A nanobody against the bacterial FAD assembly factor SdhE

The surface of SdhE that this nanobody covered in the models was formed by helices and a proline-containing loop, mostly near the C-terminus, where nonpolar side chains lay among charged ones. All structures and outcomes here were computed, so each gain or loss reflects a predicted interface and no laboratory measurement.

Target sequence: MATYDRPGGVEDPLAEQRKRLRFRSWHRGTKEINHLLGTFADDWIERLDAGQLARYEALLENSDPDLYDWITARAPPPSEFDDLLVLMRSVQGKPVTT

Starting nanobody: QVQLQESGGGLVQAGGSLRLSCAASGRTFGTLALAWFRQTPGKEREFVAAIILSTGTTLYADSVKGRLTISRGNAKNTVSLQMNVLKPDDTAVYYCAAIDRIGPLDDGYWGQGTQVTVSS

This is the structural model for those sequences.
């Protein structure tokens, strides 16, 4: 159905980006990086705001070795990704017993 | 190693408030964020809130948005969690955690936990 001249009824303008980024999160070079990125995306891709999505898209432009090192804390990430890395690590294998 | 100490837990009636505090001491350079997690028996620990130390940016789980507020304390590497309009579902052990840019994530980065019990 077409809108009359008003932008009412417009779908989520980020929906295609979220779908694309969720797919890219699961379809990388190794099973390990797929799991790290994919489980994050499953939990969070619908919850990120426009700025966070843009930064997540930029994050995914980095190499799998860099992403692996940042998520597993072997190297420091660029600071612009700090909030995303906190969220990614909050999803990953947290100690169940303390 | 970073040492974390939580305080402020207790028993409160539904609709009430509590303020949790966490002091991080020891070697803290390289820490990305201080965070709160919570755990009920038989369930995995769940993310509640975090604050990015370099920017002050705050992050919240959907289940607590609008009711819980994380903020920096006056002391270096101190954070607090203001908990308002508490519900019985908020009953859990609340843990403070340090999330580092580099280093082992599971070695000494959790506090002992503080019990929050919300009665109906």
């Amino acid at each position: 159905m077409a809108t009359y001249d008003r932008p009412g009824g417009v779908e989520d303008p980020l929906a295609e980006q979220r779908k694309r980024l969720r797919f890219r999160s699961w379809h990388r070079g190794t099973k390990e990086i797929n799991h790290l990125l994919g489980t994050f995306a499953d939990d969070w891709i619908e919850r990120l705001d426009a700025g966070q999505l843009a930064r997540y898209e930029a994050l995914l432009e980095n190499s799998d070795p860099d992403l692996y090192d940042w998520i597993t804390a072997r190297a420091p990430p660029p600071s612009e990704f700090d909030d995303l890395l906190v969220l990614m690590r909050s999803v990953q294998g947290k100690p169940v017993t303390t | 190693q970073v040492q974390l100490q939580e305080s402020g837990g207790g028993l409160v009636q539904a609709g009430g408030s509590l303020r949790l505090s966490c002091a991080a001491s020891g070697r803290t350079f390289g820490t990305l964020a201080l965070a709160w997690f919570r755990q009920t028996p038989g369930k995995e620990r769940e993310f509640v809130a975090a604050i990015i130390l370099s920017t002050g940016t705050t992050l919240y789980a959907d289940s607590v948005k609008g009711r819980l507020t994380i903020s920096r304390g006056n002391a270096k590497n101190t954070v607090s969690l203001q908990m308002n309009v508490l519900k019985p579902d908020d009953t859990a052990v609340y843990y403070c955690a340090a999330i580092d840019r580099i280093g082992p994530l599971d070695d000494g980065y959790w506090g002992q936990g503080t019990q929050v019990t919300v009665s109906s």

Residues are numbered sequentially along each chain, without an antibody numbering scheme. At the start, the binder's L32, A33, I52 and L59 gathered around target V86, its framework residues F37, F47 and D62 met the target helices, and its third binding loop, CDR3, ran along target A73 to P76 and R89. Each candidate was made from and compared with the parent, the best design up to that point.

The first candidate changed I to V at position 52, R to E at position 101 and D to E at position 106, and was predicted to strengthen binding. In CDR2, the smaller V52 traded contact with target V86 for D83. In CDR3, E101 gave up the arginine's salt bridge to target D82, stayed against P76 and gained a backbone hydrogen bond to R89. Position 106 had no steady contact either way. The shares of the gain could not be separated, and all three mutations entered the parent.

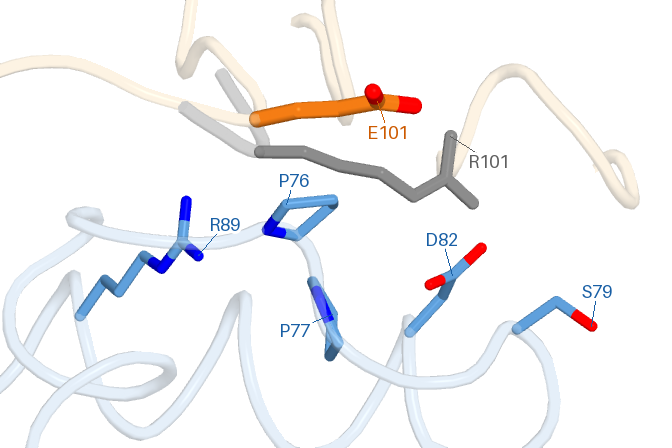
R to E at position 101 near target P76, D82 and R89, with the old side chain gray, the new one orange and target residues blue. Dashes in these pictures mark polar contacts in a single prediction; the text follows the consensus of the predictions, so the two can differ.

Changing E to W at position 101, I to D at position 102 and P to L at position 104 gave a large predicted loss. The model found no reliable binding arrangement. In the parent, binder I102 had lain against target R74, A75 and P76, a largely nonpolar stretch that would probably compensate poorly for burying a carboxylate, although the other mutations could also have been responsible.

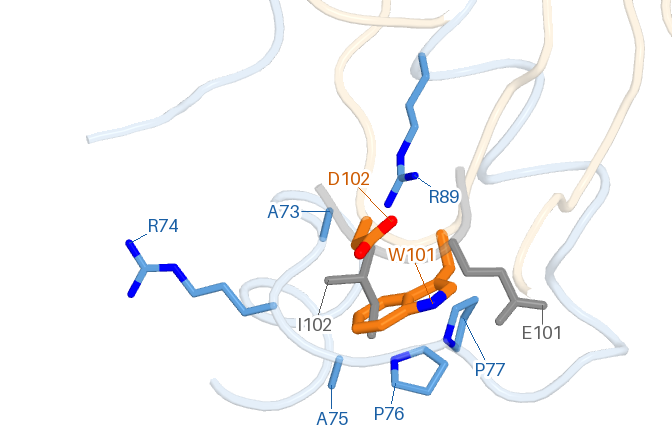
E to W at position 101 and I to D at position 102, near target A75, P76 and R89.

For T to K at position 57 with E to W at position 101, the predicted effect was strongly negative. The CDR2 threonine had only grazed target D83. The lysine formed a salt bridge with target D82 but also approached the like charge of R55. Binder W101 lost the backbone hydrogen bond to target R89, and its neighbor I102 left target A75 and P76. A new salt bridge was thus no guarantee of improvement.

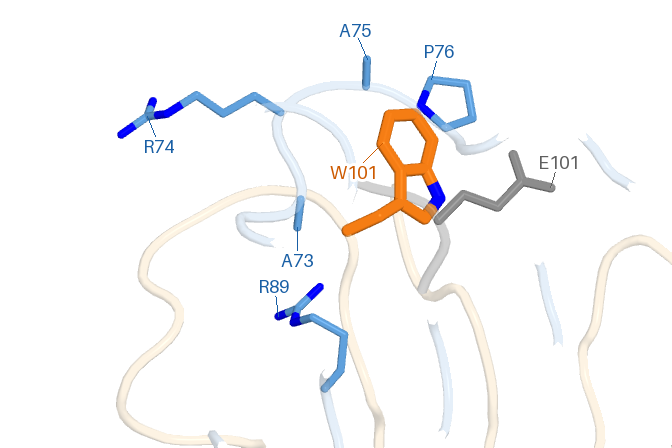
E to W at position 101, near target P76 and R89.

The next candidate combined S to K at position 54 with I to D at position 102 and was predicted to weaken binding greatly. It could not be placed with confidence. It had replaced both the CDR2 serine that hydrogen-bonded to target D82 and the isoleucine that covered the target loop, so either might have mattered.

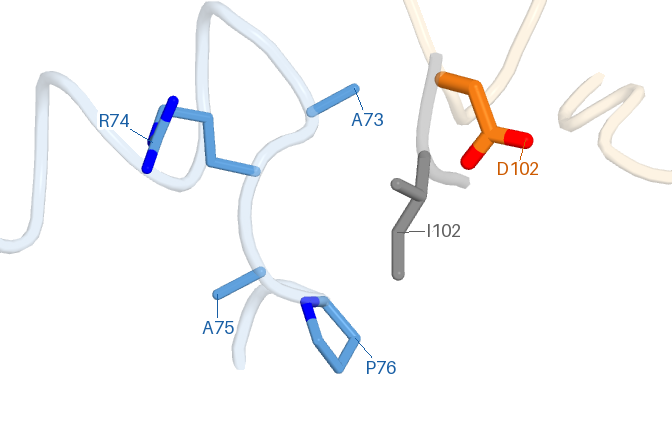
I to D at position 102, beside target A73 to P76.

A single mutation, D to E at position 100, brought a predicted gain. Both acids made a backbone hydrogen bond to target R89. Elsewhere, binder L32 moved from target D82 to P77, and binder F47 from target L87 to V91. These shifts did not clearly explain the benefit of the longer side chain. E100 was carried forward.

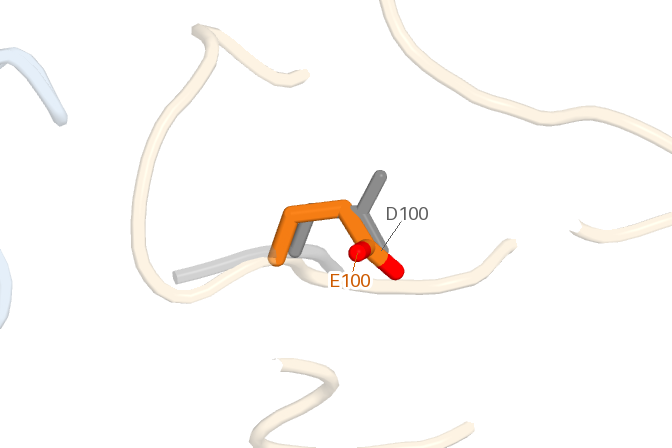
D to E at position 100, with no target residue close enough to be drawn.

Made alone, E to W at position 101 was predicted to weaken binding sharply. The tryptophan touched target P76 and P77, but the backbone hydrogen bond to R89 disappeared. The bulky ring probably kept CDR3 from seating as before. This mutation might therefore have accounted for much of the loss in the earlier candidates that contained it.

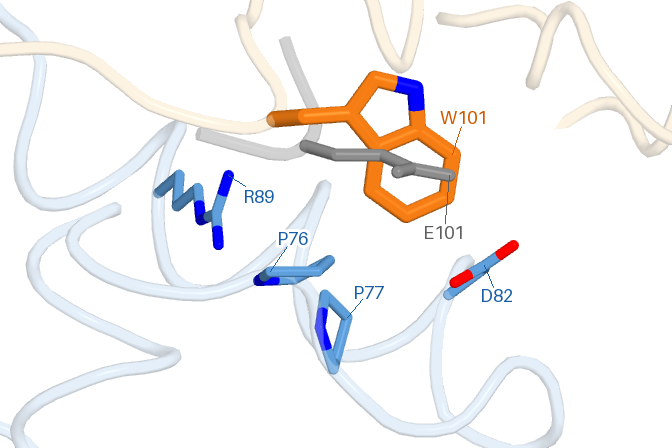
E to W at position 101, among target P76, P77, D82 and R89.

A large predicted loss followed from L to S at position 53 together with I to D at position 102. No dependable complex emerged. Binder L53, in CDR2, had made no steady target contact, so suspicion fell mainly on the charge replacing I102.

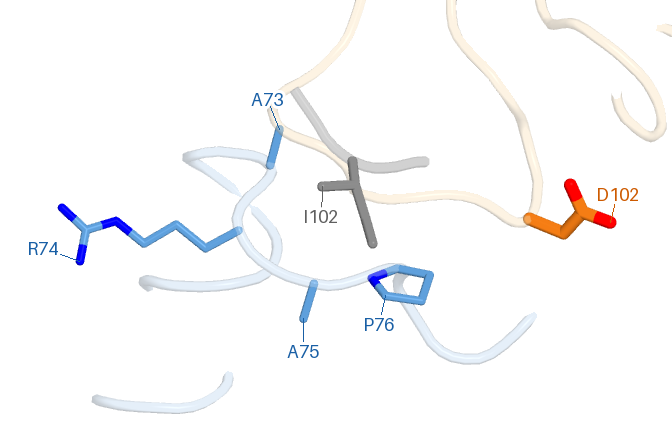
I to D at position 102 beside target A73 to P76, with the variant laid onto the parent's pose.

With E to W at position 101, G to K at position 103 and P to L at position 104, the predicted effect was again strongly negative. The binder's placement became uncertain. In the parent, G103 had hydrogen-bonded to target A73, backbone to backbone, and P104 had brushed target T72 and A73. Since W101 was harmful alone, little could be concluded about its companions.

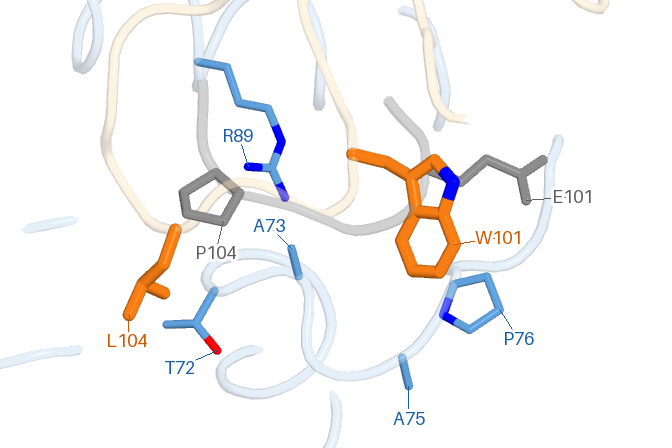
E to W at position 101 and P to L at position 104, near target T72, A73, P76 and R89.

Another candidate changed L to G at position 32, L to R at position 59 and E to D at position 101, and was predicted to bind much more weakly. The model settled on no convincing complex. Binder L32 in CDR1 had covered target P77 and V86, and L59 in CDR2 had covered target V86 and L87. Removing one leucine side chain and charging the other plausibly disrupted this hydrophobic patch, while the shorter acid's role remained unknown.

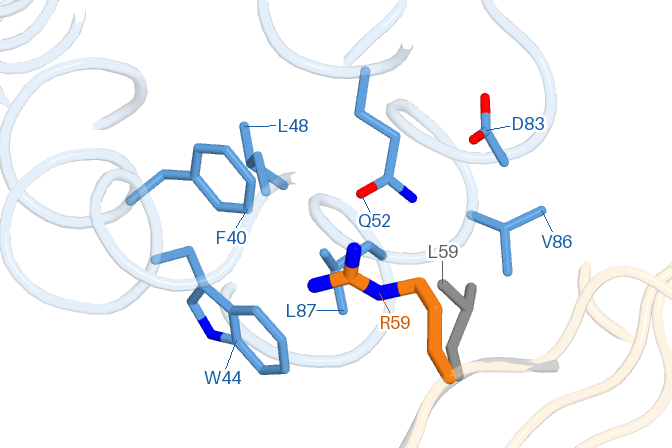
L to R at position 59 near target D83, V86 and L87, with the variant laid onto the parent's pose.

The pairing of L to S at position 53 with E to M at position 101 was predicted to strengthen binding. Position 53 still made no steady contact. Binder M101 retained both the packing on target P76 and the backbone hydrogen bond to R89, and its flexible, nonpolar chain may have suited the proline ring. Binder L32 left target P77 and now touched D82, L85 and R89 as well as V86. Neither mutation was tested alone, and both passed into the parent.

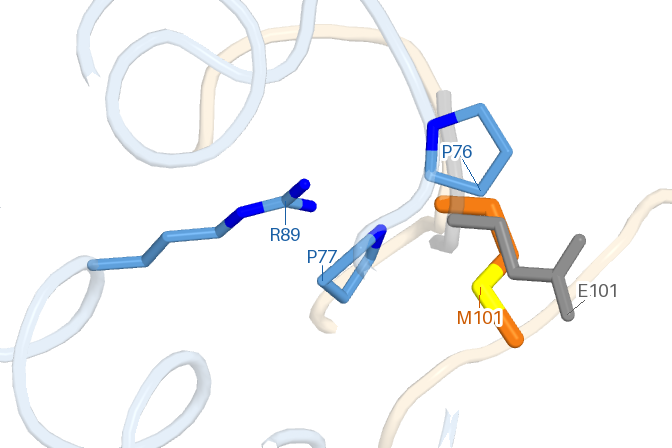
E to M at position 101, near target P76, P77 and R89.

Replacing L with S at position 32 and S with P at position 54 produced a large predicted loss. No trustworthy arrangement was found. Serine could hardly reproduce the leucine's packing around target L85 and V86, and proline lacked the hydroxyl available for bonding to target D82.

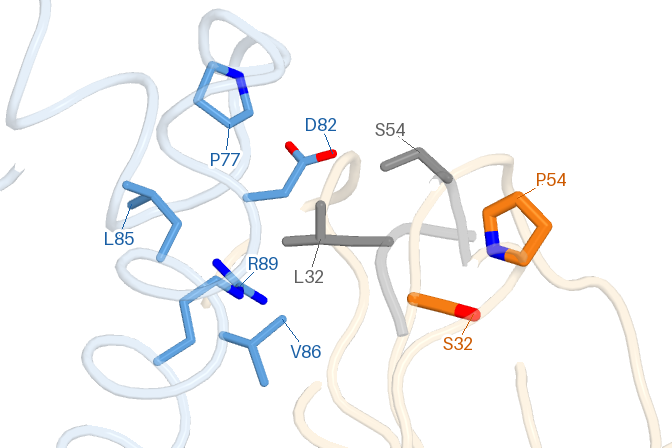
L to S at position 32 and S to P at position 54, near target D82, L85 and V86.

The predicted effect of M to A at position 101, G to A at position 103 and P to V at position 104 was negative. The backbone hydrogen bonds to target R89 and A73 survived, and binder A103 added contact with target V96. However, the binder shifted, its L32 left target L85 and R89, and its I99 left R89. Keeping the hydrogen bonds was evidently insufficient.

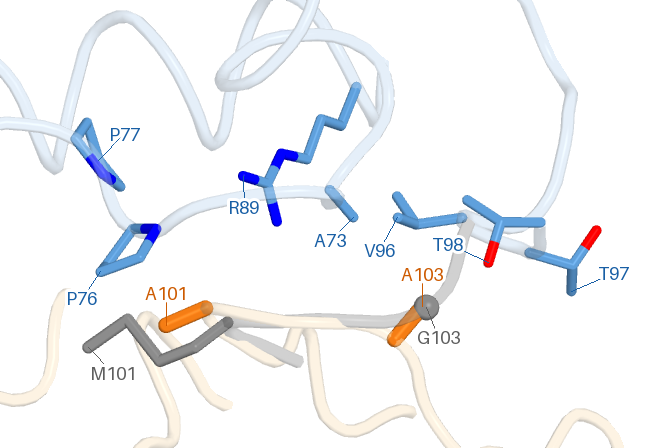
M to A at position 101 and G to A at position 103, near target A73, P76, R89 and V96.

On its own, V to I at position 52 was predicted to weaken binding. Binder V52 had touched target D83, whereas isoleucine also reached D82 and V86, and a salt bridge appeared between binder E44 and target K94. Yet binder L32 lost target L85 and R89, and binder I99 lost R89. The extra bulk seemed to gain local contact at the expense of the fit nearby.

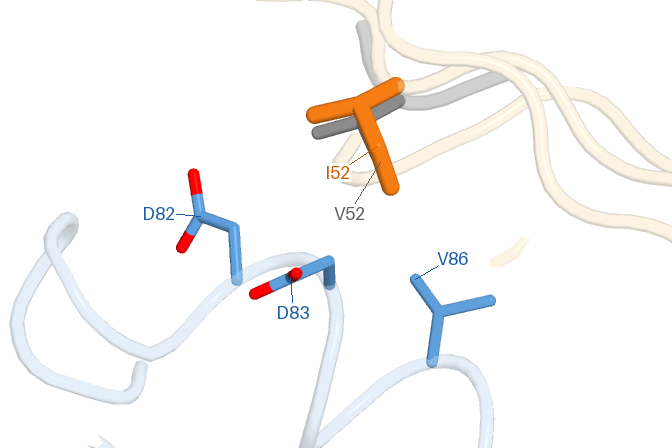
V to I at position 52, beside target D82, D83 and V86.

Changing S to T at position 54 and E to R at position 100 also gave a predicted loss. The hydrogen bonds to target D82 and R89 persisted, so the contacts offered no explanation. A positive charge near target R89 was one possible cause.

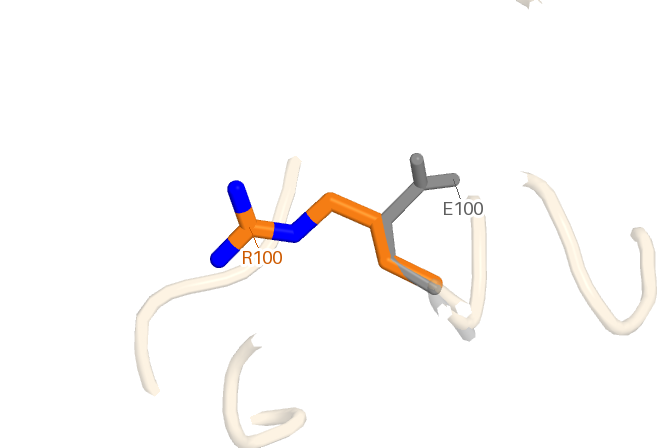
E to R at position 100, with no target residue close enough to be drawn.

A candidate carrying V to K at position 52, S to H at position 54 and I to Y at position 102 was predicted to weaken binding severely. Its position on the target was unresolved. Larger side chains had replaced those meeting target D83, D82 and A75, respectively, so crowding was plausible but could not be assigned to one site.

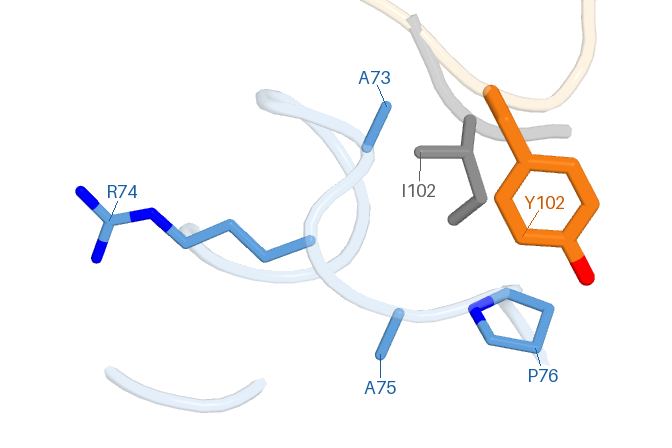
I to Y at position 102, beside target A73 to P76.

For L to T at position 32 with M to R at position 101, the predicted loss was large. Binder T32 kept only target V86 from the leucine's contacts. R101 regained the salt bridge to target D82 and hydrogen-bonded to the backbone of P77, but lost the methionine's contacts with P76 and R89. Binder F47 also left target W44 and L87. The new polar contacts apparently could not repay the lost packing.

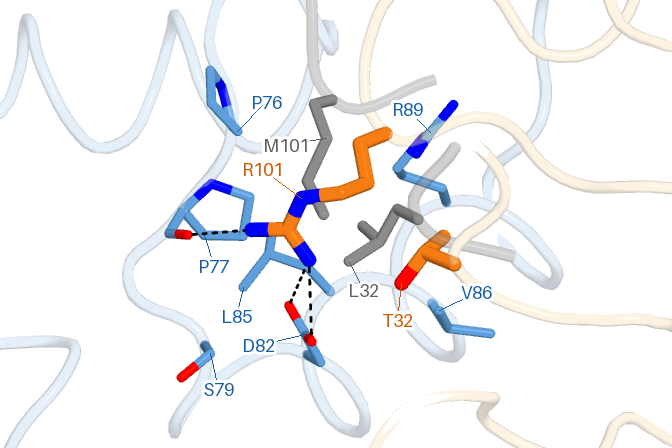
M to R at position 101 and L to T at position 32, near target P77, D82, V86 and R89.

The best design overall was the parent carrying V52, S53, E100, M101 and E106. It had a confidently modelled interface and was predicted to bind much more strongly than the starting nanobody.

Final nanobody: QVQLQESGGGLVQAGGSLRLSCAASGRTFGTLALAWFRQTPGKEREFVAAIVSSTGTTLYADSVKGRLTISRGNAKNTVSLQMNVLKPDDTAVYYCAAIEMIGPLEDGYWGQGTQVTVSS

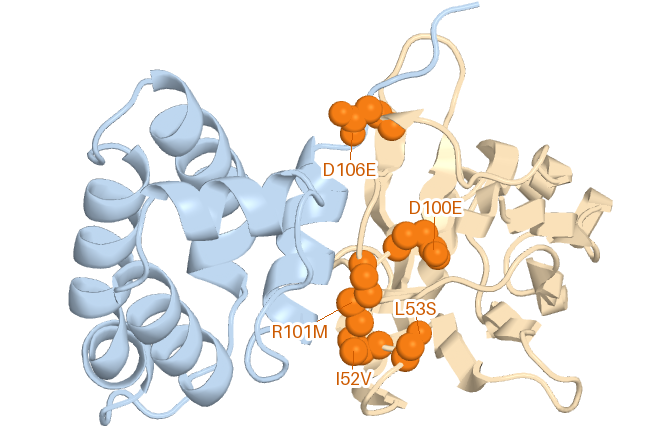
The final complex, with the target pale blue, the binder pale orange and the side chains that differ from the start as orange spheres.

The predictions favored a hydrophobic cover over target L85, V86 and L87, supplied by binder L32, A33, F47 and L59, with binder D62 paired to target R47. Beside target D82 and D83, they favored small binder residues: valine over isoleucine at 52, and a hydrogen-bonding serine at 54. In CDR3, they favored glutamate over aspartate at 100, methionine at 101 against target P76, isoleucine at 102 against A75, and glycine at 103, with backbone hydrogen bonds to target R89 and A73.

The clearest thing to avoid was tryptophan at binder position 101. Shrinking L32, placing aspartate or tyrosine at 102, and putting lysine, histidine or proline at 54 also accompanied large predicted losses, although always alongside other mutations. Extra salt bridges offered no predicted advantage where the surrounding packing was lost.